# Edits to a minibinder against a Chloroflexia nucleotidyltransferase family protein

The binder covers a mixed surface of strands, loops and short stretches of helix on a nucleotidyltransferase family protein from a Chloroflexia bacterium. Acidic side chains, arginines and nonpolar patches lie close together there. All structures and effects on binding described here are estimates from a structure prediction model, not measurements.

Target sequence: MTEGSDKRVPPDVQALLRTLKAHSVEFVVAGSVAVEAWGADVGVPGDLDIVPATNRRNLERLVNAMRQVDAQSWPVTGRWVSGDGGETTWEEYVDNDPRRGQPQPDADPDNIETLDSLFSTRHGELDIVPRISGTFEELIHRAAVLTVRGVDNVDVMSIDDLLVHLTVPRRKKDVGRVAVLRGRQRESSRS

Starting binder, a helical protein of 63 residues: MEEPKAFLKAILASPEMQRAFKRDPGKKDELVELAEQAMEAFPDDPEEVFHQLKYLRRRALRE

Structure prediction before any mutation:
Amino acid sequence: MTEGSDKRVPPDVQALLRTLKAHSVEFVVAGSVAVEAWGADVGVPGDLDIVPATNRRNLERLVNAMRQVDAQSWPVTGRWVSGDGGETTWEEYVDNDPRRGQPQPDADPDNIETLDSLFSTRHGELDIVPRISGTFEELIHRAAVLTVRGVDNVDVMSIDDLLVHLTVPRRKKDVGRVAVLRGRQRESSRS
Amino acid sequence: MEEPKAFLKAILASPEMQRAFKRDPGKKDELVELAEQAMEAFPDDPEEVFHQLKYLRRRALRE
Repeated sequence: MTEGSDKRVPPDVQALLRTLKAHSVEFVVAGSVAVEAWGADVGVPGDLDIVPATNRRNLERLVNAMRQVDAQSWPVTGRWVSGDGGETTWEEYVDNDPRRGQPQPDADPDNIETLDSLFSTRHGELDIVPRISGTFEELIHRAAVLTVRGVDNVDVMSIDDLLVHLTVPRRKKDVGRVAVLRGRQRESSRS
Repeated sequence: MEEPKAFLKAILASPEMQRAFKRDPGKKDELVELAEQAMEAFPDDPEEVFHQLKYLRRRALRE
């Protein structure tokens, strides 16, 4: 009865990226969306991973963007349900539903621990990772500016930094991704 | 080292993670394997291991 309904809906990466950029959030795209931007087939991403700058002003901008998409930290108390007209509505789980999580603190730009989490948004899941093989400040200097899912001027984690992240620990699904990224790495060094 | 191992044990024992393991029986073995790889890769950097374990935990919960 709950099969299929427990699977997470793919993120609307374009909508999430546009919201973040409209709020002037500084971030680097990581994870499977970054791998895809470099040309590796990742299947259907489960979320959008970002590494944001952690200065106070940027975290305020990030929280404002998250409020616009009604972000709730995992584990959630409900789910987003799409209507026929494209609207999304929040559907609270009943009290004894085994999927129901405990209420979580609201995202707070003064408390990074409230931001270091996976969030459920009306556009799918957003994973905010203050550090993945590096902080924003370490990653941004090597990042590439790419078009991601039709959104221009997105900072994407470099191939080199992705390769560090994907090889320790190495998930089985990442083996093919590493091979493609190493191929792209050789191509870029020829230019 | 003992602190990251204790954190991993707490993650594995948590009620939300136990529910996730029941839904997907292979998930526990995968999480343990990846956590052990992280601990082996960063034996002198427990802060990095904590970040890796936090990331692995939430990926396991959402999948």

Each variant is built on and compared with the reference, the best design up to that point. In the text, target residues are marked as such, and all others belong to the binder.

## F7->T and E16->S

Neither F7 in helix 1 nor E16 in helix 2 has a steady target contact. With both replaced, computed binding goes up sharply, and the variant becomes the reference. T7 lies against target T88 and hydrogen-bonds to its backbone, while S16 bonds to target E92 through backbone and side chain. E3, A10 and I11 also gain contacts. Small hydroxyl side chains probably let this face approach the target's strands, though the credit cannot be divided.

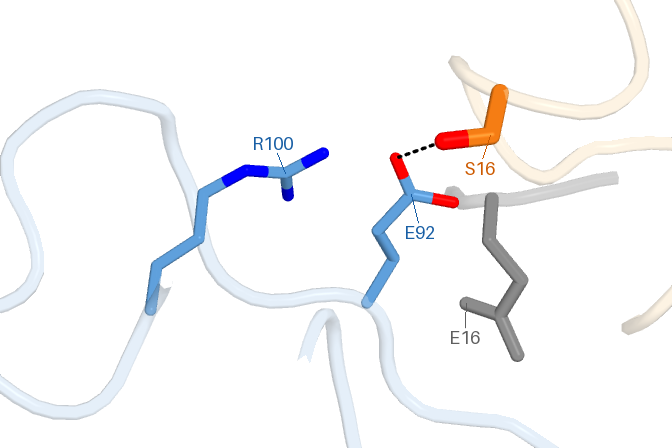
E16->S near target E92 and R100, with the old side chain gray, the new one orange and target residues blue. Only one of the repeated predictions is pictured each time, with dashes for its possible hydrogen bonds; a bond that most other predictions lack is treated as absent in the text.

## E33->L

E33 in helix 3 forms a salt bridge with target R170. Leucine is predicted to improve binding and is carried forward. It rests against R170, while E36 takes over the salt bridge and E30 pairs with target K173. The arginine's aliphatic stem may suit a nonpolar partner, leaving its charge to a neighbor.

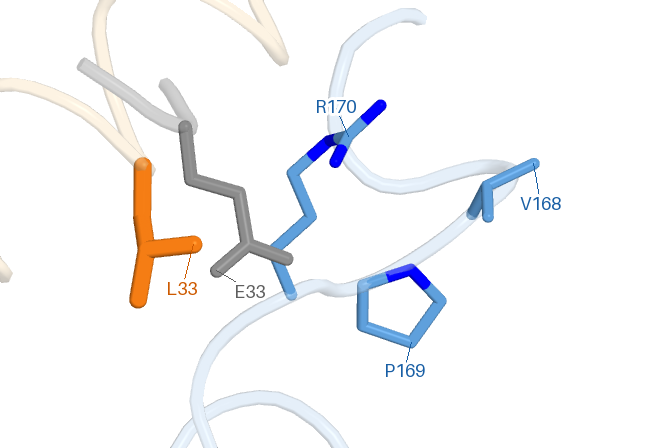
E33->L near target V168, P169 and R170.

## F42->Y

F42, in the loop after helix 3, sits against target S133 and V164. The tyrosine variant ranks lower. It keeps those partners, so the contacts offer little explanation; the added hydroxyl may find nothing to bond with.

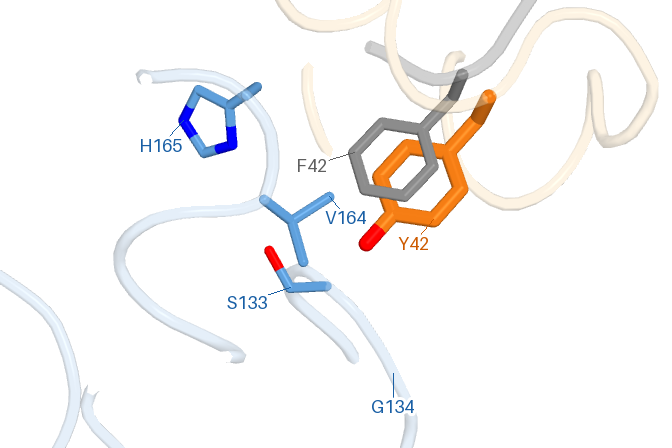
F42->Y near target S133, G134, V164 and H165.

## A6->G and R58->K

A6 in helix 1 touches target E87. R58 in helix 4 forms salt bridges with target D116 and D127 and hydrogen-bonds to the backbone of target D116 and I128. The pair of edits is predicted to destabilize the complex greatly. G6 loses its contact, and K58 retains only target D127 and L118. Lysine probably cannot reproduce arginine's spread of hydrogen bonds, but glycine may also weaken helix 1.

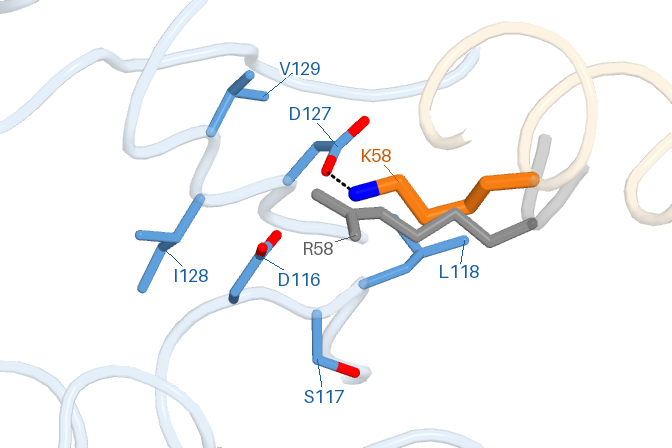
R58->K near target D116, S117, L118, D127, I128 and V129.

## E48->Q

E48 in helix 4 pairs with target R131 and hydrogen-bonds to the backbone of target S133. Computed binding goes down with glutamine. Q48 bonds to target R131 and the backbone of target I132, but the salt bridge is gone, suggesting that the charge matters.

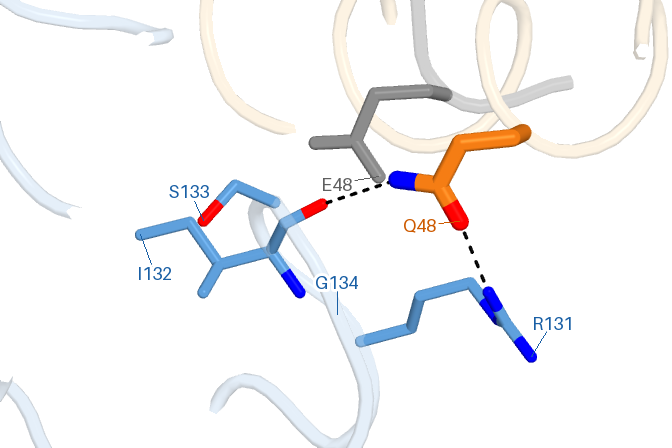
E48->Q near target R131, I132, S133 and G134.

## L33->I

L33 lies against target R170. The isoleucine variant ranks higher and becomes the reference. I33 reaches both target R170 and R171, and its branched shape may fit this loop more closely. Elsewhere, Q37 shifts its backbone bonding to target V168, and E48 and Q52 gain hydrogen bonds to target G134 and S133, respectively.

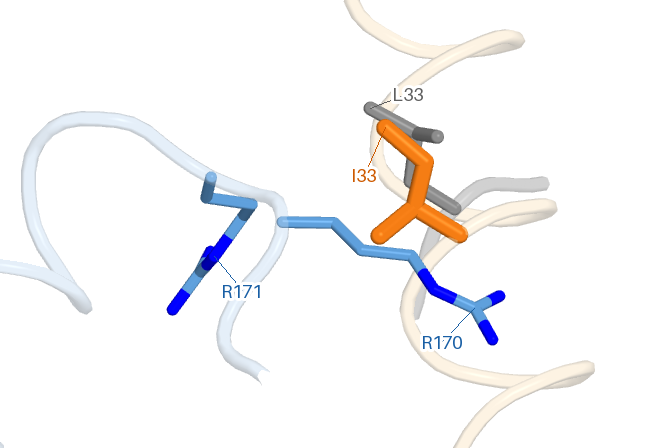
L33->I near target R170 and R171.

## R19->H

R19 in helix 2 forms a salt bridge with target E92, though it also lies near the like charge of target R100. With histidine, the binder is less likely to bind, by the model. H19 has no lasting contact, so losing the salt bridge apparently outweighs any relief from repulsion.

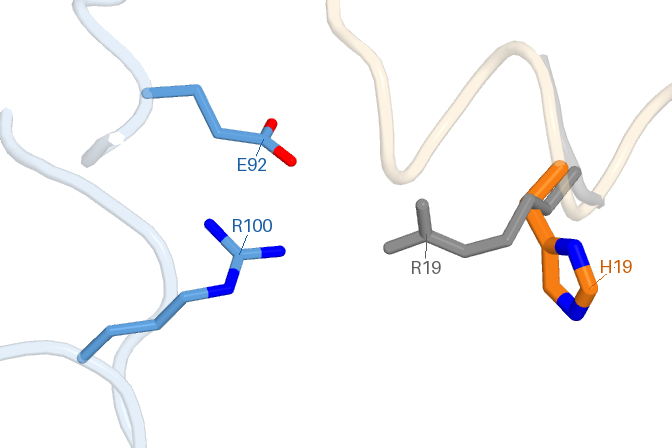
R19->H near target E92 and R100.

## Y55->R and R58->K

Y55 in helix 4 hydrogen-bonds to target D49 and lies against target D127, V129 and I132, beside R58's network of salt bridges and backbone bonds. This variant ranks far lower. R55 touches only target H165, and K58 keeps the salt bridges without the backbone bonds. Either the lost aromatic packing or the lost bonds could be responsible.

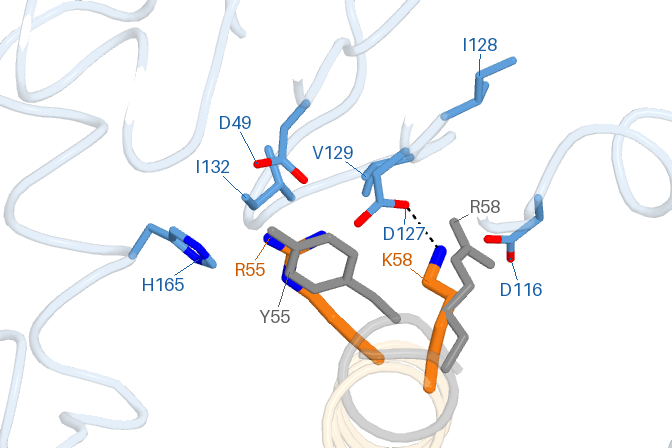
Y55->R and R58->K near target D49, D116, D127, I128, V129, I132 and H165.

## S16->R

S16 hydrogen-bonds to target E92 and R100. Arginine is predicted to impair binding severely. The model cannot place this variant reliably, so its contacts are unknown. A long, positive side chain may crowd the site and repel target R100.

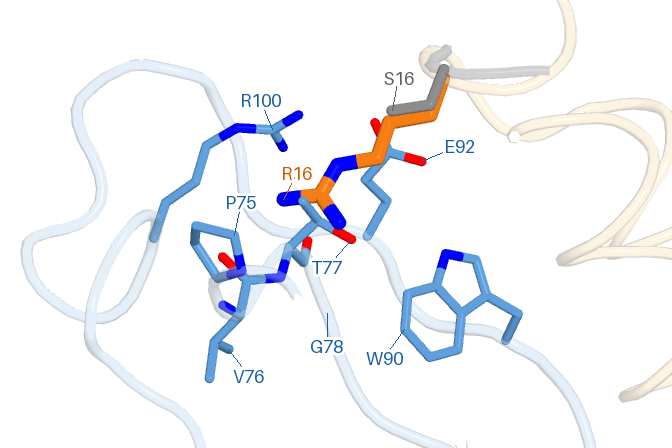
S16->R overlaid on the reference pose, near target P75, V76, T77, G78, W90, E92 and R100.

## E48->Q and R57->K

E48 pairs with target R131 and bonds to the backbone of target S133 and G134, while R57 in helix 4 lies against target W80 and W90. Computed binding drops steeply. K57 keeps both tryptophans, but Q48 again gives up the salt bridge. That loss probably contributes, as it seemed to alone; the share of K57 is unclear.

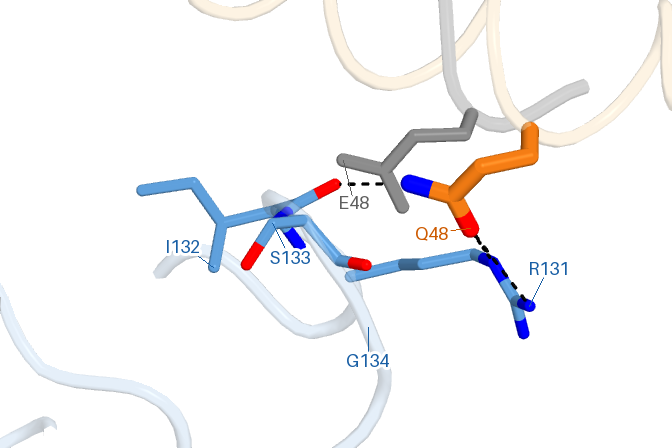
E48->Q near target R131, I132, S133 and G134.

## A6->W and E40->D

A6 touches target E87, and E40 in helix 3 pairs with target R170. Together the edits make the binder much less likely to bind, by the model. W6 only grazes target T89, which A10 no longer touches, and D40 has no steady partner. Tryptophan may push helix 1 away, and aspartate may be too short to reach.

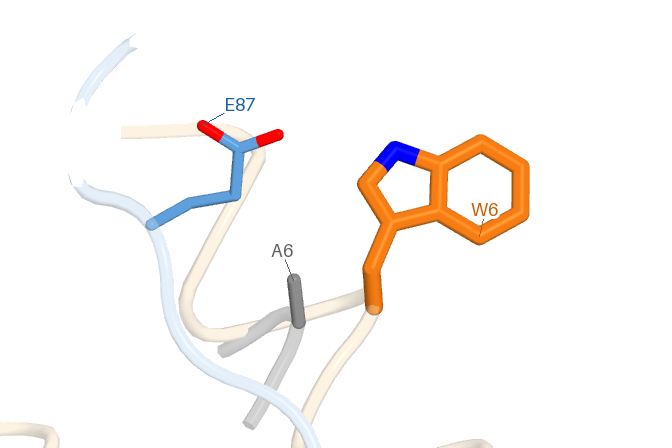
A6->W near target E87.

## A10->E

A10 in helix 1 rests on target T89. Glutamate is predicted to destabilize the complex substantially. E10 still touches T89, while E30 and Q37 lose interactions with the distant target loop around R170. A larger, charged residue might shift the whole binder, but the local contacts do not explain the result.

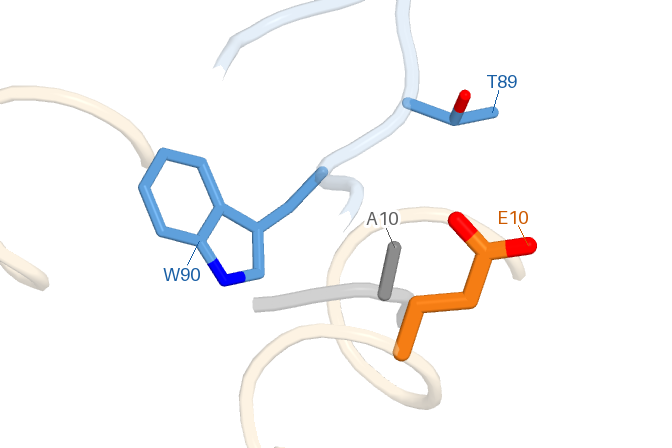
A10->E near target T89 and W90.

## E36->F and F50->R

E36 in helix 3 only brushes target R170, whereas F50 in helix 4 packs against target W80 and T88. The variant ranks far below the reference. F36 finds no steady partner, and R50 keeps just a marginal contact with target T88. Lost aromatic packing is a plausible cause, although neither edit is tested alone.

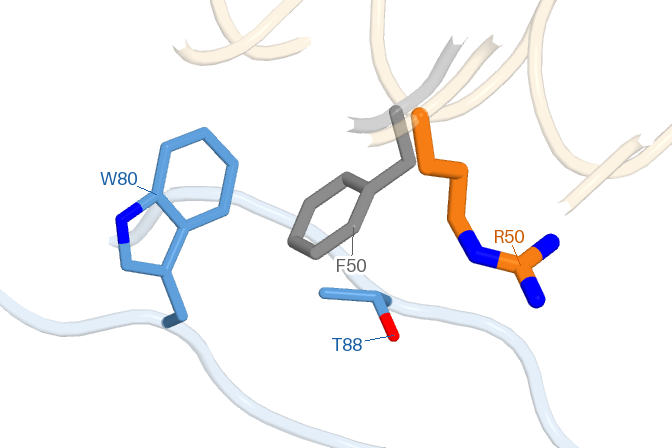
F50->R near target W80 and T88.

## A6->V and Y55->W

A6 contacts target E87, and Y55 lies among target D49, D127, V129 and I132. Computed binding falls a long way. No dependable binding arrangement emerges. Both replacements add bulk, so either may overfill its site, and tryptophan also removes the hydroxyl that can bond to target D49.

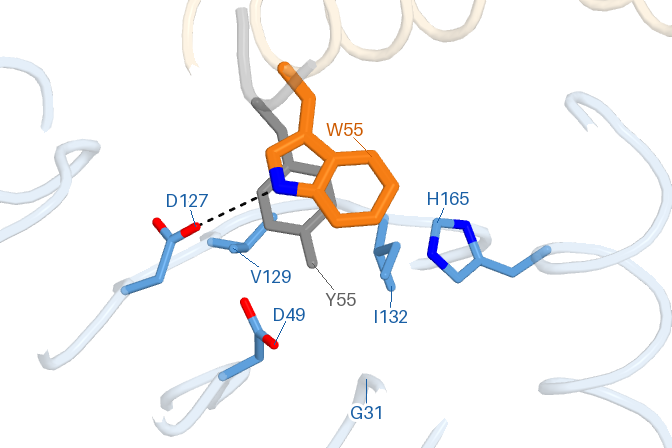
Y55->W near target G31, D49, D127, V129, I132 and H165.

## P15->R and L61->Y

P15 at the start of helix 2 rests on target E92, and L61 in helix 4 lightly touches target W74. The edits are predicted to impair binding. R15 pairs with target D95 and Y61 meets target T77, but the S16 bond to target R100 and the R19 salt bridge to target E92 disappear. The new contacts seem not to repay this rearrangement.

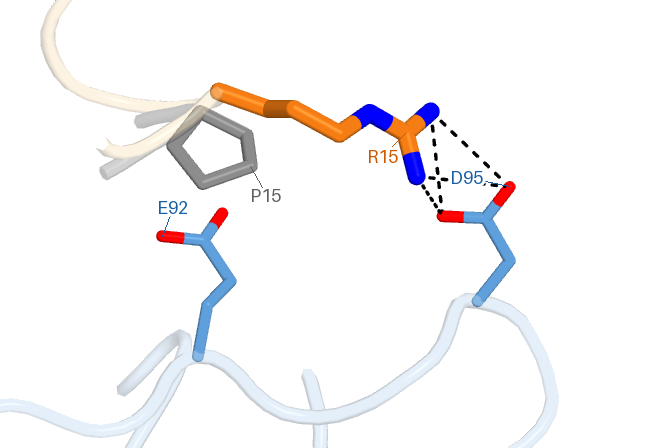
P15->R near target E92 and D95.

## S16->L

S16 supplies hydrogen bonds to target E92 and R100. With leucine the variant ranks much lower. Its placement is too uncertain to assign contacts. Since glutamate has no steady contact here and arginine also fares badly, the site probably needs a small polar residue.

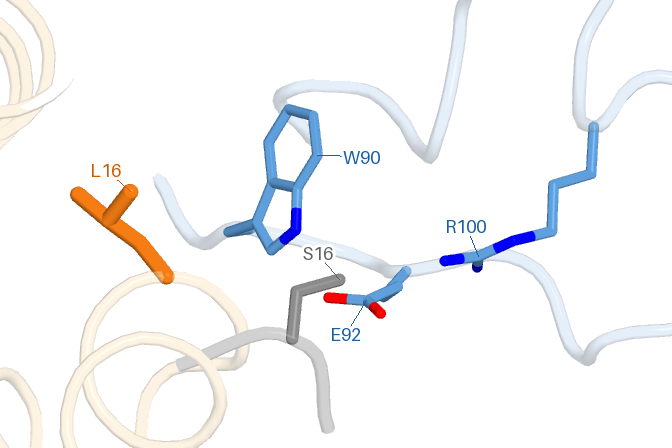
S16->L overlaid on the reference pose, near target W90, E92 and R100.

## I33->M and R58->H

I33 lies against target R170 and R171, and R58 bridges target D116 and D127. The model finds this variant far less likely to bind. It settles on no reliable complex. Histidine is shorter than arginine and mostly neutral, so it would probably lose the salt bridges, but methionine may also contribute.

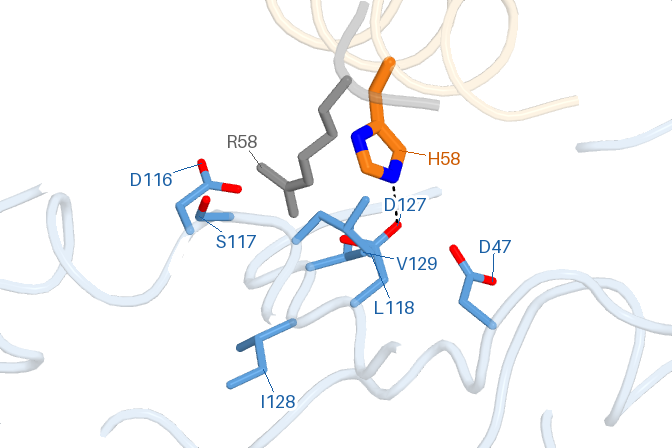
R58->H near target D47, D116, S117, L118, D127, I128 and V129.

## E30->N

E30 in helix 3 lies against target R171 and forms a salt bridge with it. Asparagine brings computed binding down. N30 still touches R171 but has no charge to pair with it, which is the likely cost.

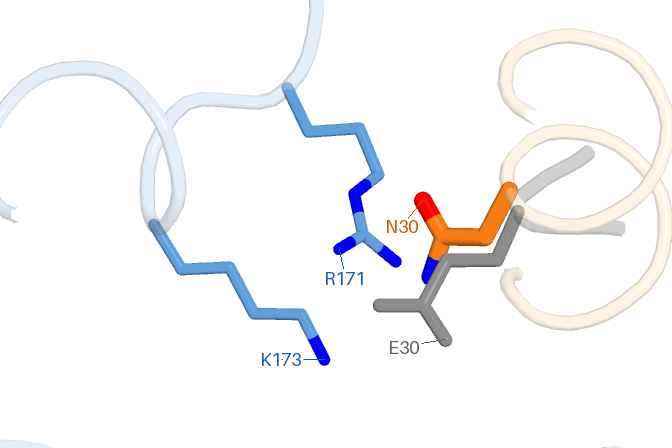
E30->N near target R171 and K173.

## The final design and what the target favors

The best design carries F7->T, E16->S and E33->I, the last reached through leucine. It ranks far above the starting binder, and its interface is predicted with confidence.

Final binder: MEEPKATLKAILASPSMQRAFKRDPGKKDELVILAEQAMEAFPDDPEEVFHQLKYLRRRALRE

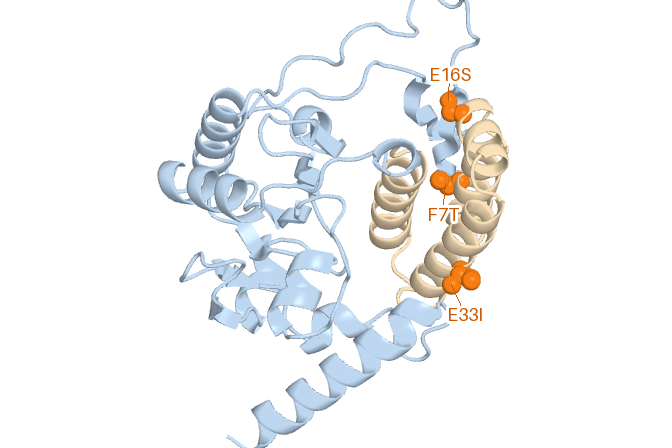
The whole final complex, with the target pale blue, the binder pale orange and side chains that differ from the start as orange spheres.

Along the target stretch from E87 to E92, the predictions favor small binder side chains: alanine at 6 and 10, and hydroxyl-bearing T7 and S16, with R19 reaching target E92. At the target's R170 and R171, they favor branched, nonpolar I33 flanked by E30 and E40. Phenylalanine is preferred to tyrosine at 42.

Helix 4 carries much of the modelled interface. E48 pairs with target R131, F50 covers target W80, and Y55 combines packing with a bond to target D49. K54, R58, R59 and R62 meet the target's acidic residues, with R58 also bonding to the backbone. The evidence for positions 6, 7, 40, 50, 55 and 58 comes only from paired edits, and 54, 59 and 62 are untested.

The predictions argue against bulk at 16, glutamate at 10 and removing the charge at 19, 30 or 48. They also suggest caution with seemingly conservative swaps, which can keep a residue in contact while losing its salt bridge or backbone bonds.